User: A glutamate sits amid small and nonpolar residues on a helix of my target, a STAS/SEC14 domain-containing protein from Paenibacillaceae. How does my antibody Fv meet it?

Target: MFKIEYFPAKNRVVCTVESITMDEVSSYQKEYTEAMKKVKPGFTGLTDLSKGKLFTQEVAVALAPLGEMSVEKGLTKWAYYTGSAVSKMQMKRMFGDIVVSFEKLEDAEAYLNS

Starting design: VH: QVQLQESGPGLVKPSETLSLTCTVSGFKIIFYYIHWVRQAPGKGLEWLGVIQASGKTNYNTPFTSRLTISVDTSKNQFSLKLSSVTAADTAVYYCARGYALVISHWGQGTLVTVSS VL: EIVLTQSPDFQSVTPKEKVTITCRASQSVETALHWYQQKPDQSPKLLIKHATTLQSGIPSRFSGSGSGTDFTLTINSLEAEDAATYYCQQGLEYPVTFGQGTKLEIK

Here is the predicted structure of the unmutated complex.
């Protein structure tokens, strides 16, 4: 279960994820690609995992191409809001060094706004 | 346009240090990794290591004691130093841009010959 | 360390024919498998990323398939310009490794 939303006022994509199975990867890729048609250069991203589970390595590898697409569309910063620790290797596969994780939402938002 | 260009001496004496520079343009280095790969004459591709714009590196195991990869972000320049070279280090040396470990754009390569 | 083994090492091929090259990983690399073409005296060129995704600017006669340990690069209608050495590469974990290469020549 996931939701991908674009917020034009902040030029921000928010991905809310409870879980992503291998069966859902195609759906996620399709919805993410539609969001990338709406973004403007300089956009930021947030993944909300606060009610979610860690991605499996298989899912993280399959979603990695979306990170490159995002950089091509003008991504500047990406934050993960976890409420707990998240594997840095999984996040780096998707967005490289531009990913930062936070246990509190307000810290993630402050980072994206800086 | 993405460009990577290797430069350095084409001839290095045994036991000395091989030193190369990779100058890059056409992309923001913070989003990408710079890989170093070599190819001995008539042989396959051998991955040496990688550097992130932060300076964080990962080296291939046989090279951990001899290899140093570094970055000067103010000059968009990456450097490779390989110490204590032998004839076995004779190769074409490439720098290449990767989105993480997907290596997408390669320099033209520079031949380094290790000879007395 | 993940070893990639390509097959065949060498193949002499006729234009217009379908060509397949395989890459076997010593352990699962999931979909983190990429294919490169290298023509004589040139740098490698990325063809396929993430096992199946065609790189921008690469002709559609090239395709990739597989996941886990067994991967295939296919050239559906060989052109003379496709004479080259082809390498697979895994990007799942360090150290990054390449297959030994497959050389294609035109008959």
């Amino acid at each position: 279960m996931f939701k991908i939303e674009y917020f034009p006022a902040k030029n921000r994509v928010v991905c809310t994820v409870e879980s992503i199975t291998m069966d859902e990867v195609s759906s996620y890729q399709k919805e993410y690609t539609e969001a990338m048609k709406k973004v403007k250069p300089g956009f930021t991203g947030l993944t909300d995992l606060s009610k979610g589970k860690l991605f499996t390595q298989e899912v993280a590898v399959a979603l990695a191409p979306l990170g490159e697409m995002s950089v091509e569309k003008g991504l500047t910063k990406w934050a993960y809001y976890t409420g707990s620790a998240v594997s840095k290797m999984q996040m780096k596969r998707m967005f490289g060094d531009i990913v930062v994780s936070f246990e509190k939402l307000e810290d993630a938002e402050a980072y994206l706004n800086s | 346009q993405v460009q990577l260009q290797e430069s350095g001496p084409g001839l290095v004496k045994p036991s000395e240090t091989l030193s190369l520079t990779c100058t890059v343009s056409g992309f923001k280095i913070i989003f990408y990794y710079i890989h170093w790969v070599r190819q001995a004459p008539g042989k396959g591709l051998e991955w040496l290591g990688v550097i992130q714009a932060s300076g964080k590196t990962n080296y291939n195991t046989p090279f951990t004691s001899r290899l140093t990869i570094s970055v000067d972000t103010s000059k968009n320049q990456f450097s490779l130093k390989l110490s204590s070279v032998t004839a076995a280090d004779t190769a074409v040396y490439y720098c290449a841009r990767g989105y993480a470990l997907v290596i997408s754009h390669w320099g033209q390569g520079t031949l380094v010959t290790v000879s007395s | 360390e993940i070893v990639l083994t390509q097959s065949p090492d060498f193949q002499s091929v006729t234009p217009k024919e379908k060509v397949t090259i395989t890459c076997r990983a010593s352990q699962s690399v999931e979909t983190a498998l990429h294919w490169y073409q290298q023509k004589p005296d040139q740098s490698p060129k990325l063809l396929i990323k993430h096992a199946t995704t065609l790189q921008s600017g690469i002709p559609s006669r090239f395709s990739g398939s597989g996941s886990g340990t067994d991967f295939t690069l296919t050239i559906n209608s060989l052109e003379a310009e496709d004479a080259a050495t082809y390498y697979c590469q895994q990007g799942l974990e360090y150290p990054v490794t390449f297959g030994q290469g497959t050389k294609l020549e035109i008959k």

Model: Every structure and binding effect here is computed, and none is measured. Numbering runs sequentially along each chain.

That glutamate, target E68, forms a salt bridge with VL K49. VH Y99 lies against it and hydrogen-bonds to the backbone of target G67 and M94. To either side, VH F31 rests on target V71 and I98, and VL E30 on target E58 and V61. Each mutant is compared with the template, the best design so far.

User: Is binding lower or higher after VH Y32A?

Model: Lower, by prediction. This CDR-H1 tyrosine only grazes target V71, and the mutant cannot be placed reliably. So light a contact hardly explains the loss, though the ring may also support its own loop.

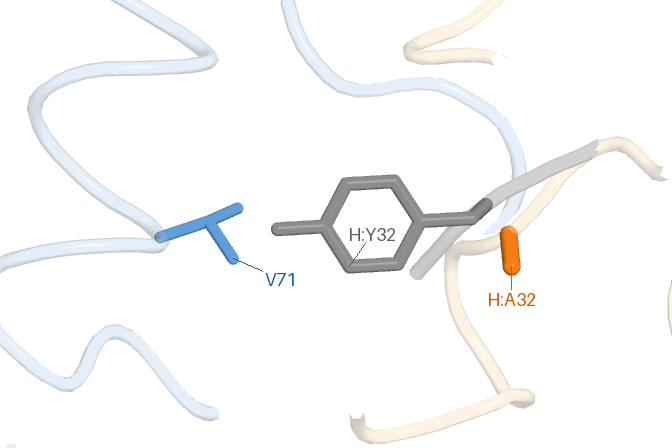
VH Y32A is overlaid on the template's pose near target V71, with the old side chain gray, the new one orange and the target's residues blue. Each close-up shows one of several predicted models, with close polar atoms joined by dashes; the text counts only contacts that most of the models share.

User: What is the expected effect of VL L92D?

Model: It is expected to diminish binding. In CDR-L3, L92 hydrogen-bonds through its backbone to target R93. Aspartate could in principle do the same, so the cost may lie in trading a nonpolar side chain for a charge. The mutant's pose is too uncertain to tell.

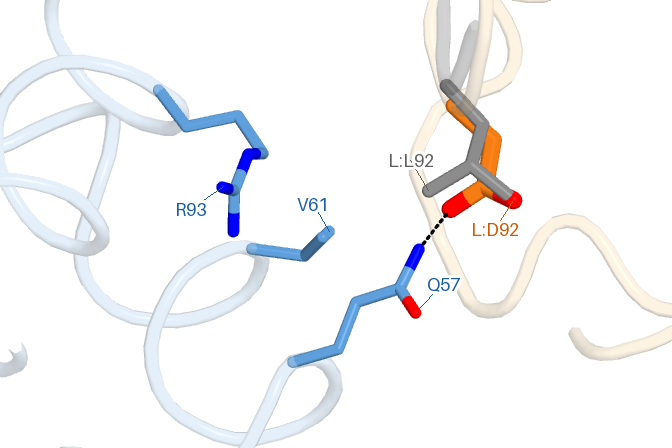
VL L92D is shown with target Q57, V61 and R93.

User: Estimate whether VH Y32I improves, impairs or maintains binding.

Model: It likely impairs binding, the prediction says. No dependable pose shows what becomes of the faint contact with target V71. Since neither alanine nor isoleucine stands in for tyrosine, being nonpolar seems insufficient here.

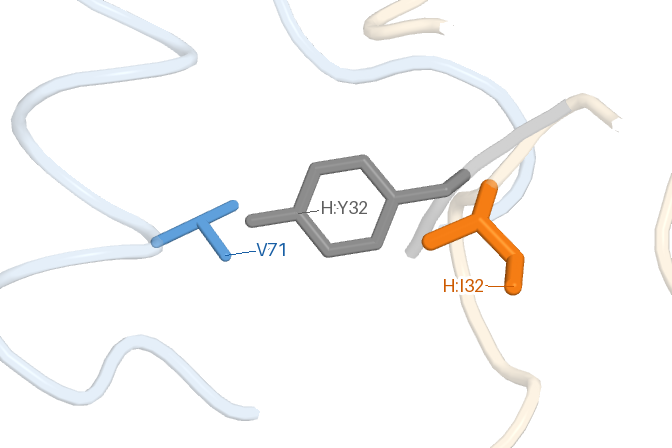
VH Y32I is laid onto the template's pose beside target V71.

User: Good or bad for binding: VH Y33F?

Model: Good, as modelled. The CDR-H1 tyrosine only brushes target K92 and G96, whereas phenylalanine settles against target F95 and I98. Removing the hydroxyl probably lets the ring join this hydrophobic patch without burying a polar group. This mutant becomes the template.

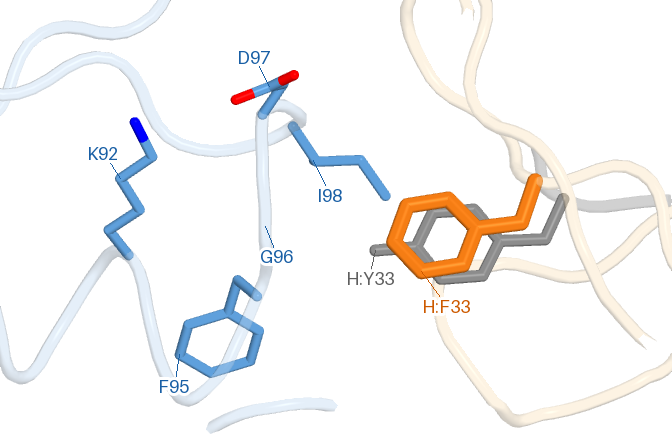
VH Y33F appears with target K92, F95, G96, D97 and I98.

User: Is VL T31G a gain or a loss?

Model: A predicted loss. This CDR-L1 threonine makes only glancing contact with target V61, and the mutant has no trustworthy pose. Glycine may make the loop too flexible, but the contacts themselves offer little explanation.

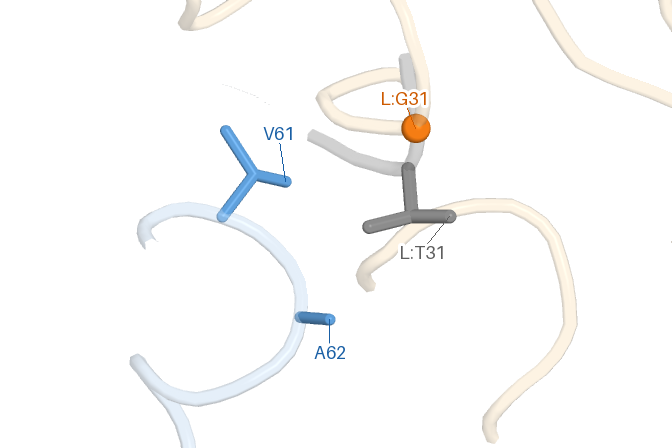
VL T31G is shown near target V61 and A62.

User: Does VH S54N leave binding lower or higher?

Model: Lower, as computed. The CDR-H2 serine hydrogen-bonds to target D97, while the asparagine's placement is uncertain. Asparagine can donate hydrogen bonds too, but its longer side chain may not suit a spacing that fits a small hydroxyl.

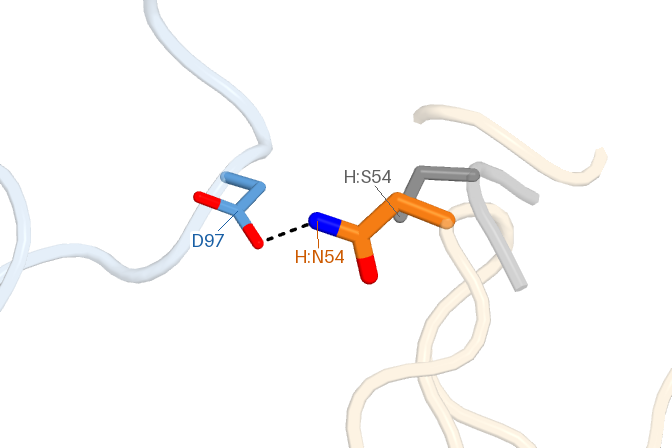
VH S54N is drawn beside target D97.

User: In short, what should I expect from VH Q52R?

Model: Expect greatly diminished binding. This CDR-H2 glutamine hydrogen-bonds to the backbone of target D97, and no reliable pose emerges with arginine. A positive charge near an aspartate looks attractive, but a backbone bond depends on reach and direction, which the longer arginine may be unable to match.

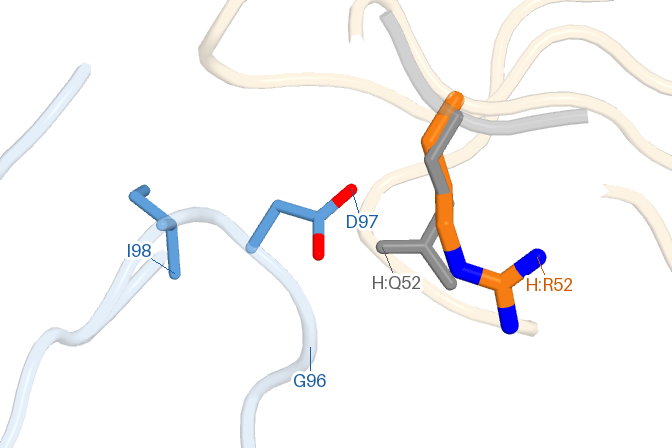
VH Q52R appears with target G96, D97 and I98.

User: Would VL A32I improve, impair or maintain binding?

Model: It is predicted to impair binding severely. The CDR-L1 alanine just reaches target V61, and the mutant's arrangement is unresolved. There may be too little room for a bulky, branched side chain.

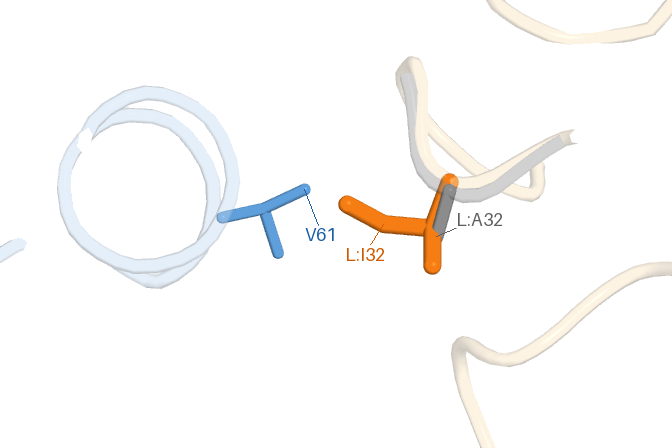
VL A32I is superimposed on the template's pose near target V61.

User: Is VL E30F good or bad for binding?

Model: Very good, by prediction. The CDR-L1 glutamate hydrogen-bonds to target Q57 and lies against target Q57, E58 and V61. Phenylalanine gives up the bond but keeps those neighbors. It plausibly covers the helix surface better while removing a negative charge next to target E58. The mutation joins VH Y33F in the template.

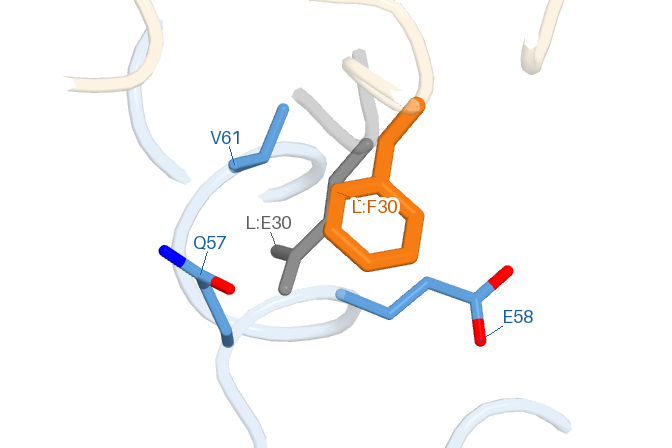
VL E30F is shown with target Q57, E58 and V61.

User: Would you call VH Y99E a gain or a loss?

Model: A large predicted loss. In the current template, this CDR-H3 tyrosine lies over target G67 and E68. The glutamate cannot be positioned with confidence, but it lacks a ring to cover the surface that glycine leaves open, and target E68 may repel it.

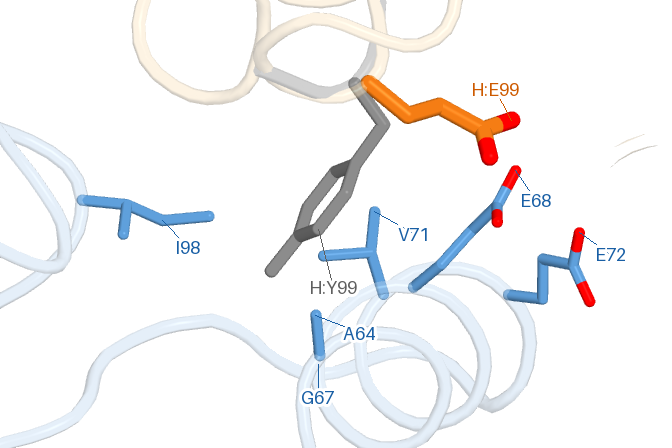
VH Y99E is overlaid on the template's pose among target A64, G67, E68, V71, E72 and I98.

User: Is binding lower or higher with VH A100L?

Model: Higher, as modelled. The CDR-H3 alanine makes no consistent contact, while leucine reaches target F95 and I98. The added length appears to fill space beside the hydrophobic patch that VH F33 also uses. Leucine is carried forward in the template.

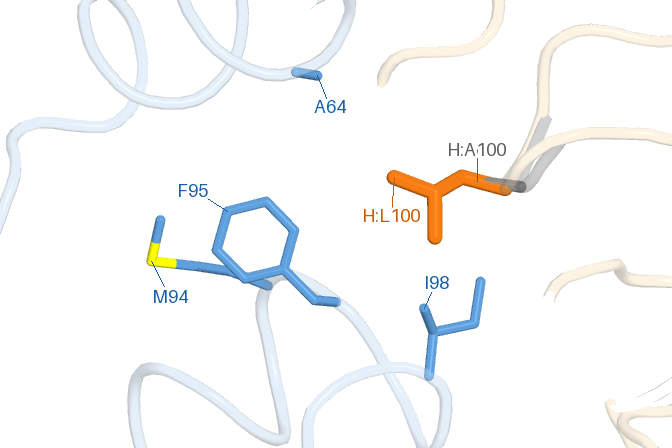
VH A100L appears with target A64, M94, F95 and I98.

User: What effect is expected from VH Y99N?

Model: It is expected to diminish binding. Asparagine replaces the ring's packing against target G67 and E68 with a hydrogen bond to E68, and the pose moves. VH F31, F33 and L100 gain contacts with target I98, G96 and R93, respectively, while VH Y32, F33 and S54 lose their packing against target V71, I98 and D97. The new bond apparently does not make up for the ring.

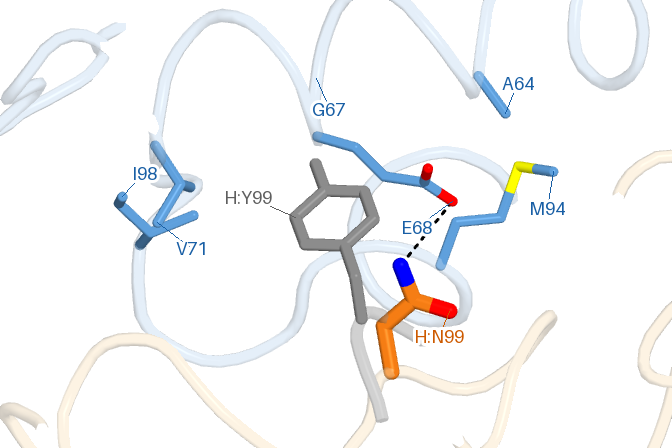
VH Y99N is drawn among target A64, G67, E68, V71, M94 and I98.

User: Estimate whether VH F31V improves, impairs or maintains binding.

Model: The computed result is a sharp impairment. The CDR-H1 phenylalanine spans target V71, L75 and T76, but valine reaches only V71. Although VH Y99 picks up target V71, VH F33 leaves target I98, and VH Q52 and S54 lose their hydrogen bonds to target D97. The large ring seems to hold neighboring contacts in place as well as its own.

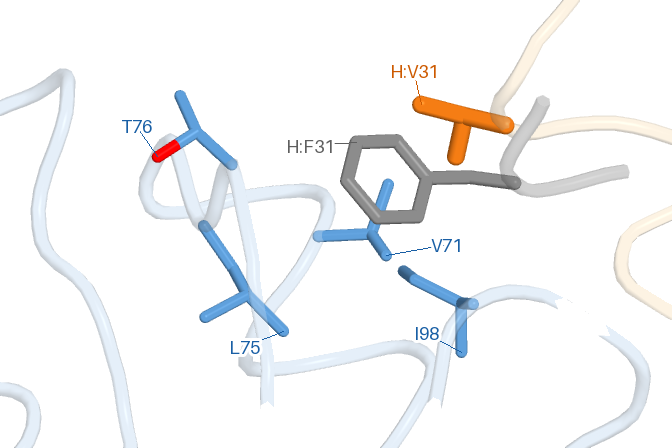
VH F31V is shown with target V71, L75, T76 and I98.

User: Good or bad: VH L100Y?

Model: Bad for predicted binding. Where leucine meets target F95 and I98, tyrosine lies against target R93, and the antibody shifts. VH I30 and F31 gain target I98, and VH Q52 hydrogen-bonds to target K92. However, VH F31 leaves target L75 and T76, and VH Y32 leaves target V71. Tyrosine is probably too large or polar for the space leucine fills.

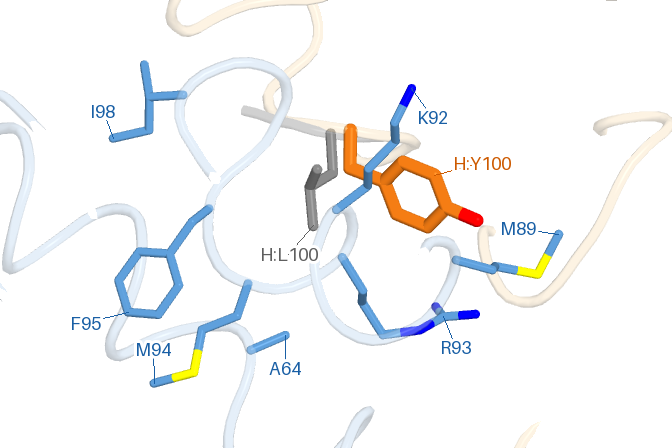
VH L100Y appears among target A64, M89, K92, R93, M94, F95 and I98.

User: Is VL T31H a gain or a loss?

Model: Seemingly neither, as predicted binding is about the same. Histidine skims target V61 just as threonine does, and the template keeps threonine. Together with the glycine result, this suggests that having a side chain here matters more than its exact identity.

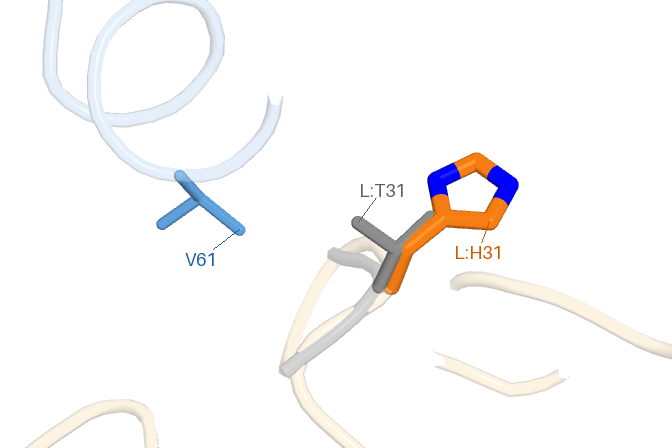
VL T31H is drawn beside target V61.

User: Is binding lower or higher after VL F30Y?

Model: Essentially the same, by prediction. Tyrosine keeps the ring's contacts with target Q57, E58 and V61 and adds a hydrogen bond to Q57. Glutamate also makes such a bond, so the uncharged ring seems to be what counts. Phenylalanine stays in the template.

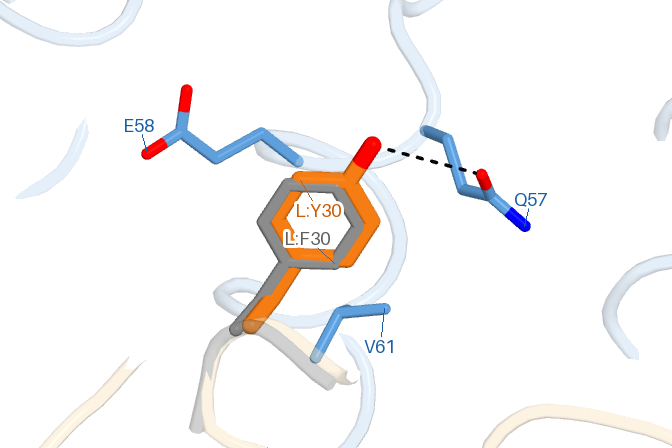
VL F30Y is shown with target Q57, E58 and V61.

User: What is the expected effect of VL A32I on the present template?

Model: It is again expected to diminish binding greatly. Isoleucine presses against target V61, which alanine only grazes, but VL L92 loses its contact with target Q57. The extra bulk may crowd the neighboring loops, so a closer contact need not be a useful one.

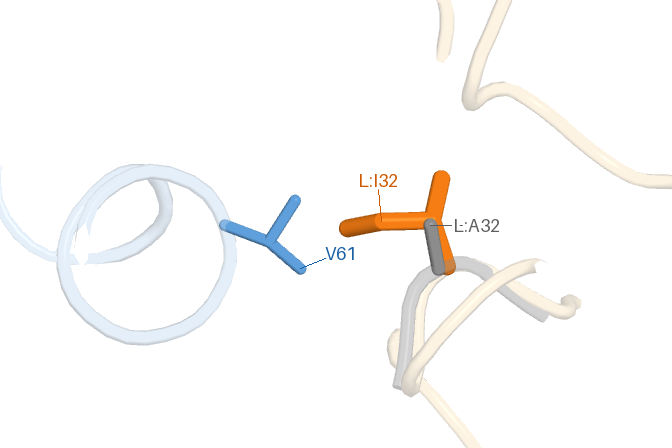
VL A32I appears next to target V61.

User: Does VH Y99K improve, impair or maintain binding?

Model: It is predicted to impair binding heavily. Lysine keeps the tyrosine's contact with target G67 but not with E68, despite the opposite charge. VH L100 loses target F95, and target V61 meets VL A32 in place of VL F30. Both charges fare very poorly here, suggesting that this spot suits a broad, neutral ring.

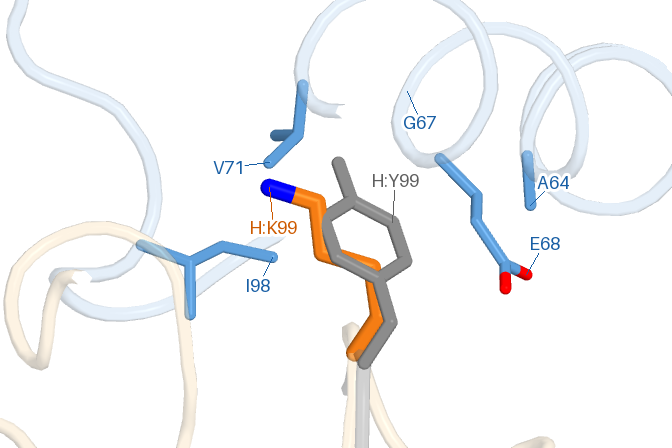
VH Y99K is drawn among target A64, G67, E68, V71 and I98.

User: Which design ranks best overall?

Model: The one carrying VH Y33F/A100L and VL E30F. It is predicted to bind far better than the starting design, and its interface is modelled with confidence.

Its sequence: VH: QVQLQESGPGLVKPSETLSLTCTVSGFKIIFYFIHWVRQAPGKGLEWLGVIQASGKTNYNTPFTSRLTISVDTSKNQFSLKLSSVTAADTAVYYCARGYLLVISHWGQGTLVTVSS VL: EIVLTQSPDFQSVTPKEKVTITCRASQSVFTALHWYQQKPDQSPKLLIKHATTLQSGIPSRFSGSGSGTDFTLTINSLEAEDAATYYCQQGLEYPVTFGQGTKLEIK

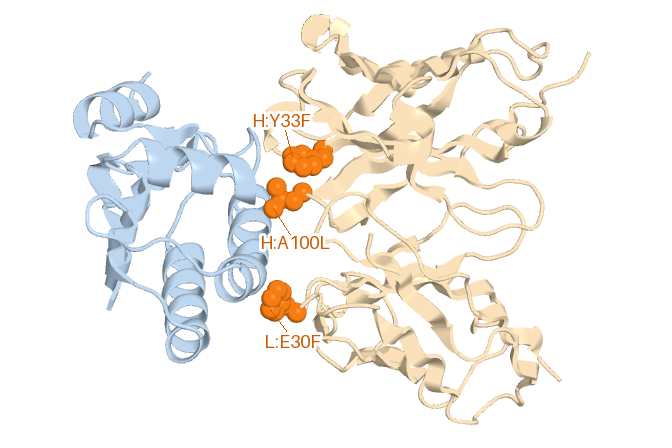
The whole complex shows the target in pale blue and the binder in pale orange, with the side chains of VH Y33F/A100L and VL E30F as orange spheres.

User: What does this target want from a binder?

Model: The predictions favor well-fitted nonpolar and aromatic side chains. That means phenylalanine at VH 31 across target V71, L75 and T76, tyrosine at VH 32 beside target V71, and tyrosine at VH 99 over target G67 and E68. The patch at target F95 and I98 suits phenylalanine at VH 33 and leucine at VH 100, while target Q57, E58 and V61 accept either phenylalanine or tyrosine at VL 30.

Around these, the favored design keeps VH Q52 and S54 hydrogen-bonded to target D97, and VL L92 against target Q57. VL K49 pairs with target E68 and VL H50 rests on target P65, though no mutant tests either.

The predictions argue against charge at VH 99, acidic residues at VL 30 or 92, smaller side chains at VH 31 or 32, and glycine at VL 31. They also disfavor extra bulk in the form of isoleucine at VL 32, arginine at VH 52, asparagine at VH 54 or tyrosine at VH 100.